The target was bacterial bS16, a protein of the small ribosomal subunit. The site lay mainly along helices in its C-terminal half, where hydrophobic side chains sat among charged and polar ones.

Target sequence: MLMIRLRRGGAKQNPVYRVVVSDSRKDTQADYLDQVGFYNPNVEPPEIRLDLEKVEKWQSQGAGVSETVQSLIRKAQQQP

Starting nanobody (VHH) sequence: QLQLQESGPGLVKPSETLSLTCTVSGGYSVSSIYYWGWIRQPPGKGLEWIGHIGFDGSTSYEPSLENRVTISVDTSKNQFSLKLSSVTAADTAVYYCARSFRRNSFDHRGQGTLVTVSS

All structures and binding changes described here were computed predictions, not experimental observations. Residues were numbered sequentially along each chain, without an antibody numbering scheme. Every substitution was made in the nanobody, and each round started from the best design so far, called the template.

Round 1 introduced Tyr28→His + Ser29→Arg in CDR1. Tyr28 had rested against target Glu56, while Ser29 had no stable contact. The pair was predicted to be favorable for binding and became the template. His28 stayed against Glu56 and added a hydrogen bond to it, while Arg29 only grazed the same residue. The new bond and a positive charge near the carboxylate may both have helped, but the round did not separate them.

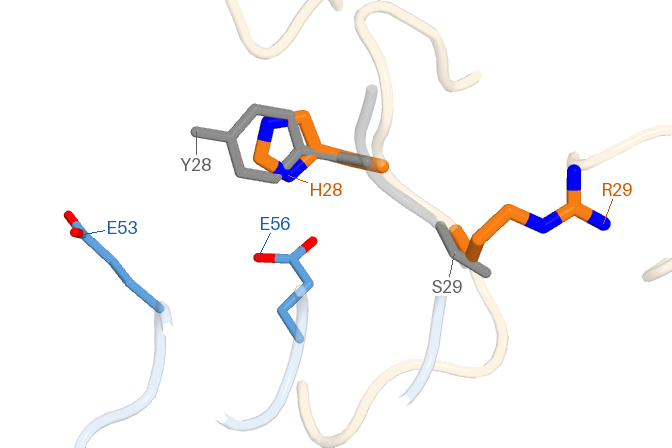
Tyr28→His + Ser29→Arg near target Glu53 and Glu56, with old side chains in gray, new ones in orange and target residues in blue. In every panel, a dashed line is a polar contact in that particular model; the text follows the consensus of the predictions, so the two can differ.

Round 2 tested Tyr34→Leu, at a CDR1 residue that lay against target Leu52. After this substitution, the predicted affinity was much lower, and Tyr34 was retained. The variant could not be placed reliably on the target, so its contacts were unknown. Leucine is hydrophobic too, which suggested that the reach or flat shape of the ring mattered.

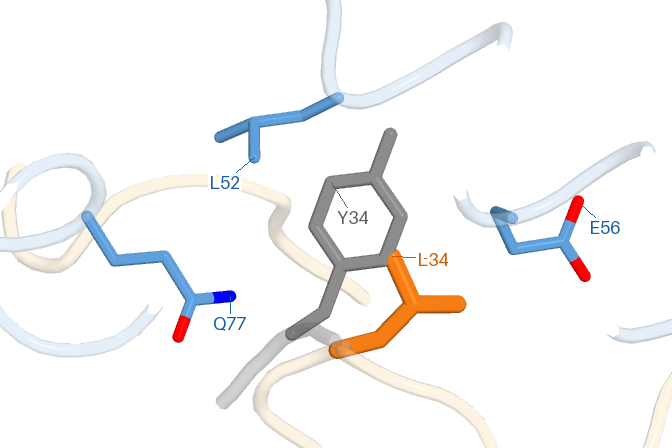
Tyr34→Leu with target Leu52, Glu56 and Gln77.

Round 3 made Ile33→Thr in CDR1. Ile33 had nestled among target Leu52, Val55 and Ile73, with backbone hydrogen bonds to Gln59 and Gln77. Grafting threonine onto the template greatly loosened its modelled grip, and the change was dropped. No dependable bound arrangement emerged. Threonine keeps the branched shape but is smaller and carries a hydroxyl, probably a poor match for this hydrophobic patch.

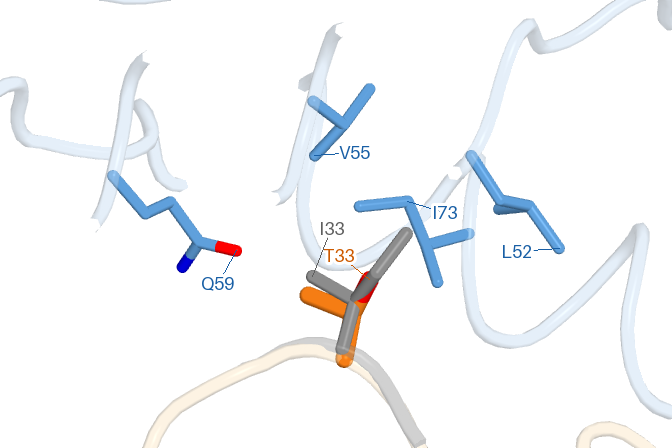
Ile33→Thr with target Leu52, Val55, Gln59 and Ile73.

Round 4 examined Ser31→Arg, where the CDR1 serine only brushed target Gln59. For this variant, the computed affinity declined, and the template stood. Arg31 made similarly marginal contact with Gln59, while neighboring binder Ser32 lost its packing against target Glu56. The long side chain may have disturbed the loop without gaining anything in return.

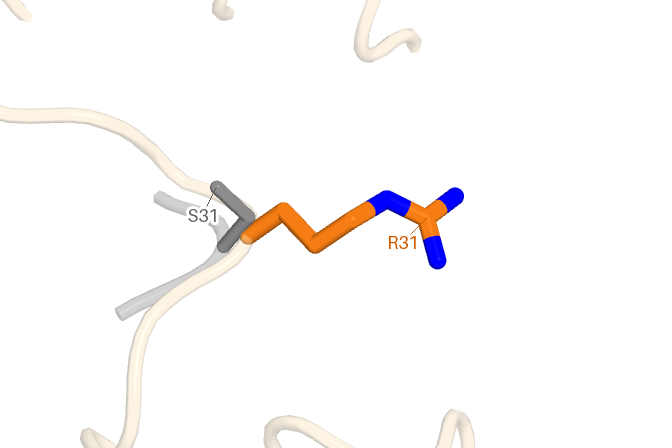
Ser31→Arg, with no target residue near enough to be drawn.

Round 5 combined Phe55→Leu + Arg102→Trp. Phe55 in CDR2 had covered target Gln70, Ile73 and Arg74, and Arg102 in CDR3 had hydrogen-bonded to the backbone of target Ala76 and Gln79. The prediction flagged a large affinity loss, and neither substitution was kept. The modelled complex was too uncertain to interpret. Losing the aromatic surface, arginine's hydrogen-bond donors or both could have been responsible.

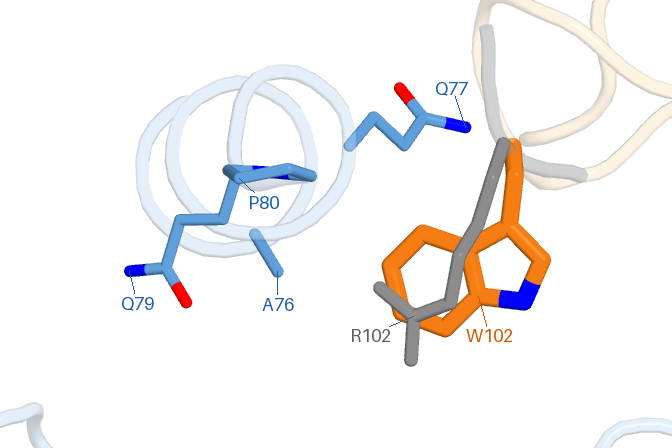
Arg102→Trp with target Ala76, Gln77, Gln79 and Pro80.

Round 6 tested Tyr35→Phe, at a CDR1 ring that leaned on target Gln77. The substitution was computed to be favorable for binding and joined the template. Phe35 kept the same contact, so the contacts alone did not explain the gain. Possibly the tyrosine hydroxyl had been partly shielded from water without a good hydrogen-bonding partner.

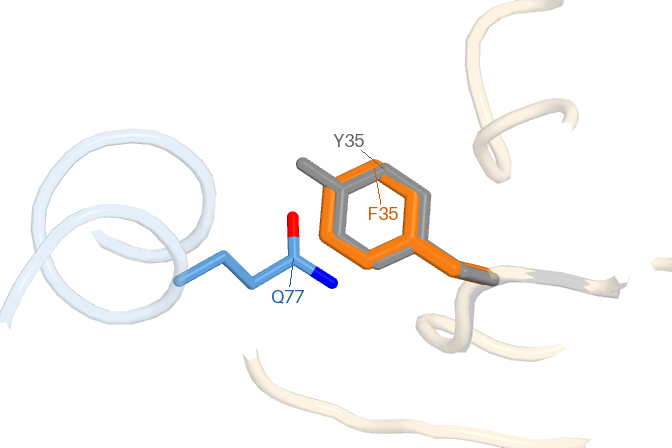
Tyr35→Phe beside target Gln77.

Round 7 applied His28→Tyr + Phe35→Tyr, restoring both starting residues while retaining Arg29. His28 had touched and hydrogen-bonded to target Glu56, and Phe35 had contacted target Gln77. After these reversions, the expected affinity was much lower, and the template was unchanged. Both tyrosines still met their respective partners, but the hydrogen bond disappeared, as did the contact between binder Tyr34 and target Leu52. Arg29 alone thus appeared insufficient to sustain the earlier gains, although the loss could not be divided between the reversions.

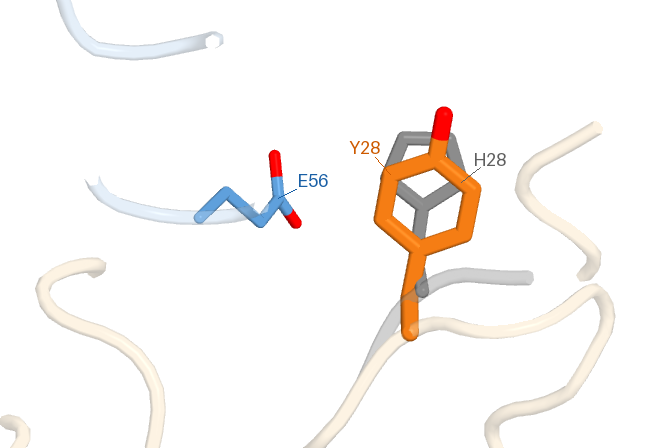
His28→Tyr beside target Glu56.

Round 8 made Ser32→Arg, at a CDR1 serine that sat against target Glu56. Placing arginine there sharply weakened the template's predicted hold, so serine stayed. The variant had no trustworthy bound structure. Although arginine can pair with glutamate, this closely fitted position may have lacked room for it.

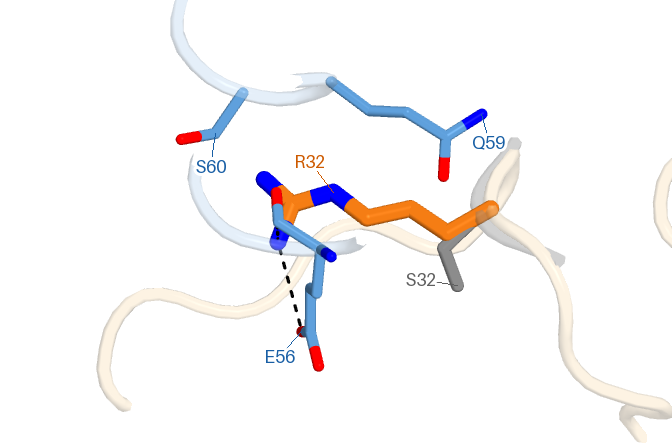
Ser32→Arg with target Glu56, Gln59 and Ser60.

Round 9 paired Ser31→Ala + Phe101→Ile. Ser31 had grazed target Gln59, whereas Phe101 in CDR3 had pressed against target Leu52, Ala76 and Gln77, with a backbone hydrogen bond to Gln77. For this variant, the modelled affinity declined steeply, and both changes were discarded. New contacts could not be assigned with confidence. Exchanging a broad ring for a shorter, branched side chain seemed the likelier cause, but its effect was not isolated.

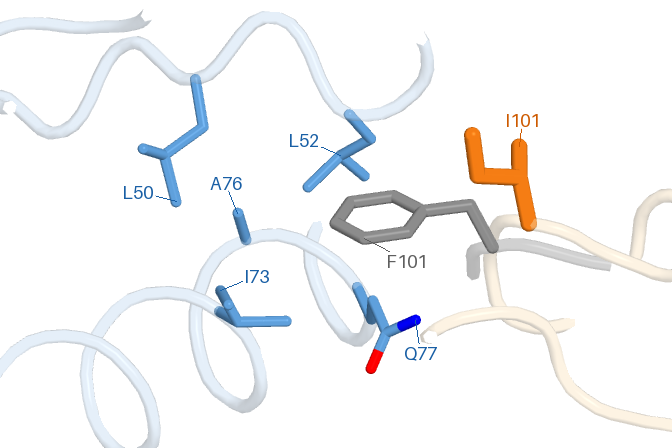
Phe101→Ile with target Leu50, Leu52, Ile73, Ala76 and Gln77.

Round 10 tested Asp56→Gly in CDR2, where the binder's aspartate formed a salt bridge with target Arg74. The prediction indicated little change in affinity, and the template kept aspartate. Gly56 had no persistent contact, and binder Phe55 gave up target Ile73 and Arg74 while reaching Val65. The salt bridge may have contributed little, as is common for charge pairs exposed to water, or the repacking may have offset its loss.

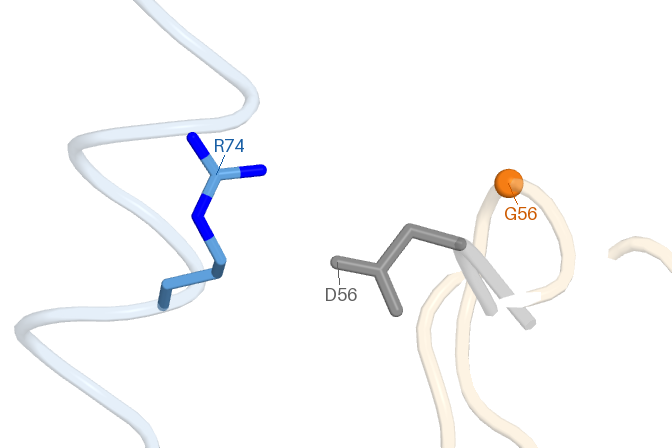
Asp56→Gly beside target Arg74.

Round 11 introduced Phe35→Leu, replacing the ring that lay against target Gln77. The substitution was predicted to be favorable for binding and was carried forward. Leu35 also rested on Gln77, so that contact did not require an aromatic residue. A smaller nonpolar side chain may have fitted more comfortably, though the unchanged contact offered no direct explanation.

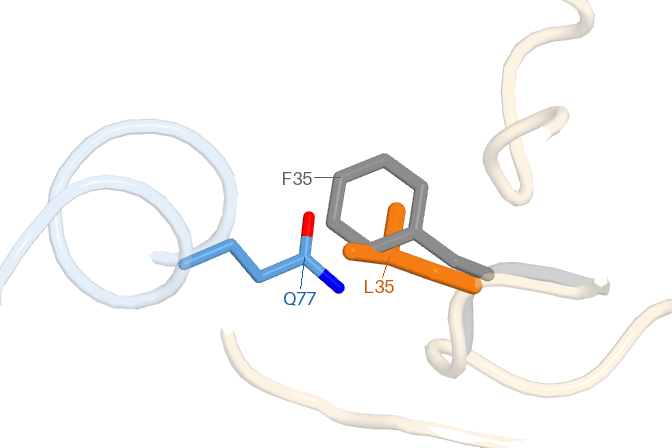
Phe35→Leu beside target Gln77.

Round 12 combined Phe101→Tyr + Arg102→Met. In this template, Phe101 contacted target Leu52, Ile73, Ala76 and Gln77, and Arg102 hydrogen-bonded to the backbone of target Ala76 and Gln79. After the double substitution, the computed affinity was far lower, and the pair was rejected. No reliable placement was obtained. Tyrosine would bring a hydroxyl into largely nonpolar surroundings, and methionine's side chain cannot donate hydrogen bonds, so either could have contributed.

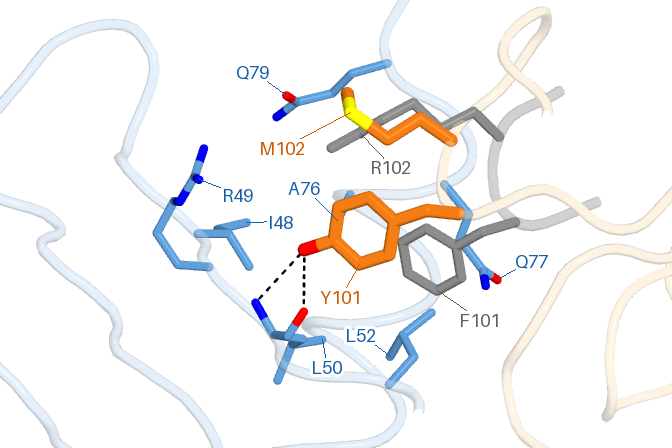
Phe101→Tyr + Arg102→Met with target residues including Leu50, Leu52, Ala76, Gln77 and Gln79.

Round 13 made His28→Ala, at the residue that packed against and hydrogen-bonded to target Glu56. Grafting alanine onto the template loosened its predicted grip, and histidine was retained. Ala28 scarcely reached Glu56 and formed no hydrogen bond. Together with the tyrosine variants, this suggested that histidine was useful because it could both touch and bond to the glutamate.

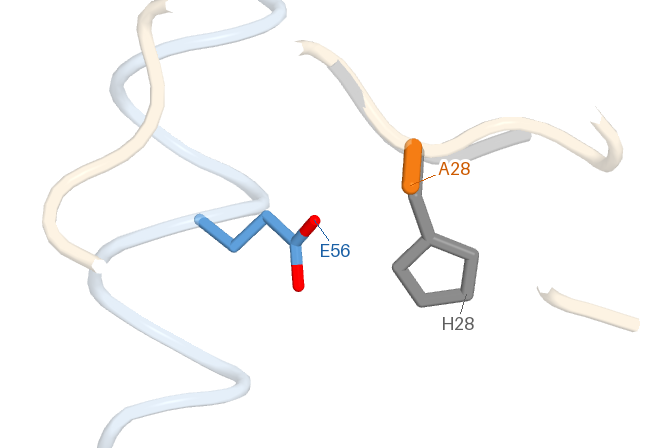
His28→Ala beside target Glu56.

Round 14 examined Leu35→Gln, where leucine adjoined target Gln77. For this variant, the expected affinity declined, and Leu35 remained. Gln35 still met Gln77, but binder Arg102 lost its hydrogen bond to the target Gln79 backbone, and binder Arg103 no longer packed against target Gln78. As with tyrosine versus phenylalanine, the more polar residue fared worse, perhaps here by unsettling CDR3.

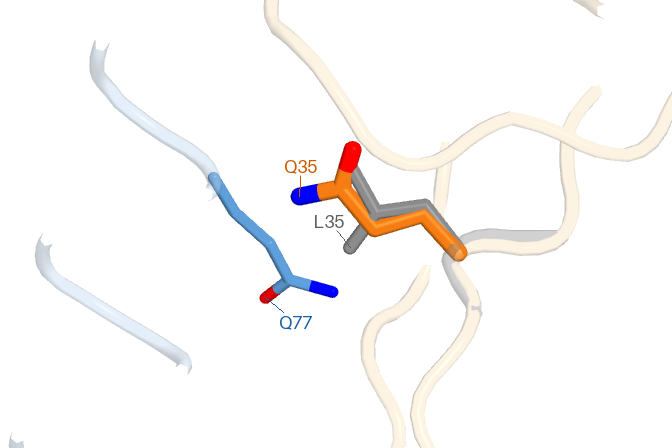
Leu35→Gln beside target Gln77.

Round 15 tested Phe55→Trp, at a ring that now lay against target Gln70 and Ile73. The prediction flagged an affinity loss, and phenylalanine was kept. Trp55 touched the same residues, while binder Arg103 lost its packing against target Gln78. The larger ring gained no new partner and may have shifted how the nanobody sat.

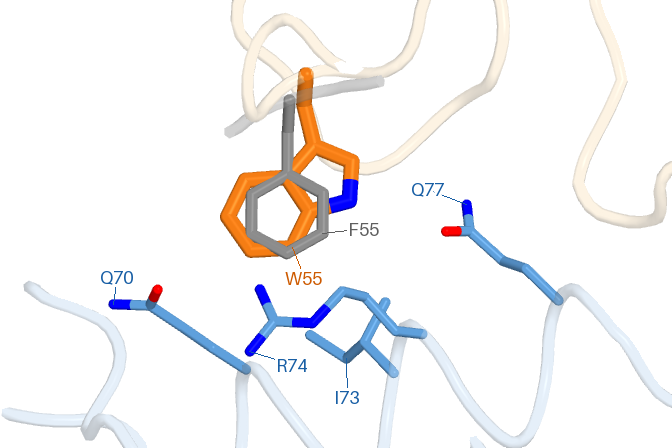
Phe55→Trp with target Gln70, Ile73, Arg74 and Gln77.

Round 16 made Asp56→Leu, again replacing the binder's salt-bridge partner for target Arg74. The substitution was modelled as roughly neutral for binding and was not adopted. Leu56 settled against target Gln70, and binder Phe55 exchanged target Ile73 for Val65. The similar outcomes for aspartate, glycine and leucine suggested a tolerant position with a dispensable salt bridge.

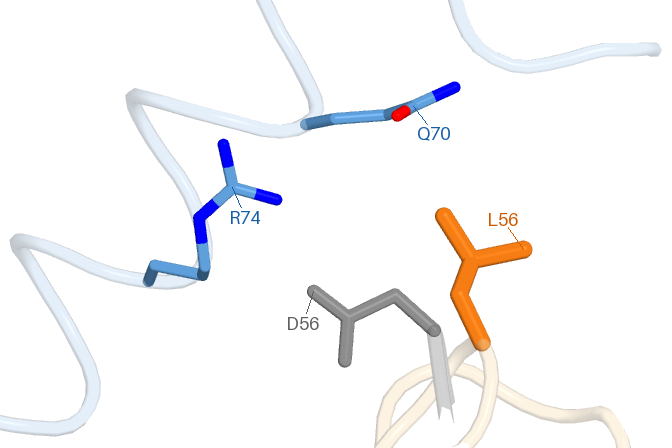
Asp56→Leu with target Gln70 and Arg74.

The best design overall was the template from round 11, carrying Tyr28→His + Ser29→Arg + Tyr35→Leu. It was predicted to bind far better than the starting nanobody, with moderate confidence in the modelled interface.

Final nanobody sequence: QLQLQESGPGLVKPSETLSLTCTVSGGHRVSSIYLWGWIRQPPGKGLEWIGHIGFDGSTSYEPSLENRVTISVDTSKNQFSLKLSSVTAADTAVYYCARSFRRNSFDHRGQGTLVTVSS

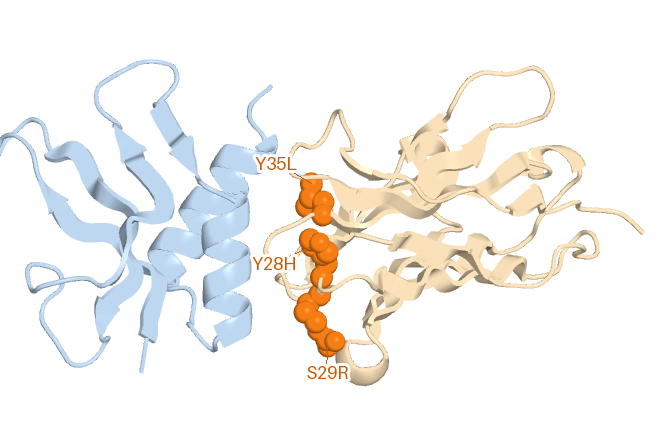
The final complex, with the target in pale blue, the binder in pale orange and the side chains from Tyr28→His + Ser29→Arg + Tyr35→Leu as orange spheres.

Taken together, the predictions favored a binder that covered target Leu52, Val55, Ile73 and Ala76 with well-fitted hydrophobic and aromatic side chains, supplied by Ile33, Tyr34, Phe55 and Phe101. Around this core, they favored a hydrogen-bonding histidine at binder position 28 and a small serine at 32, both facing target Glu56, and a nonpolar residue at 35, best of all leucine, against target Gln77. Binder Arg102 and Arg103 held the backbone near the target's C terminus, although Arg103 was never varied, and Phe101 and Arg102 were changed only alongside other residues. Binder position 56 was permissive.

The predictions argued against added polarity at binder positions 33 and 35, leucine in place of the ring at 34, a larger ring at 55, alanine at 28, and arginine at 31 or 32, even with an acidic target residue nearby.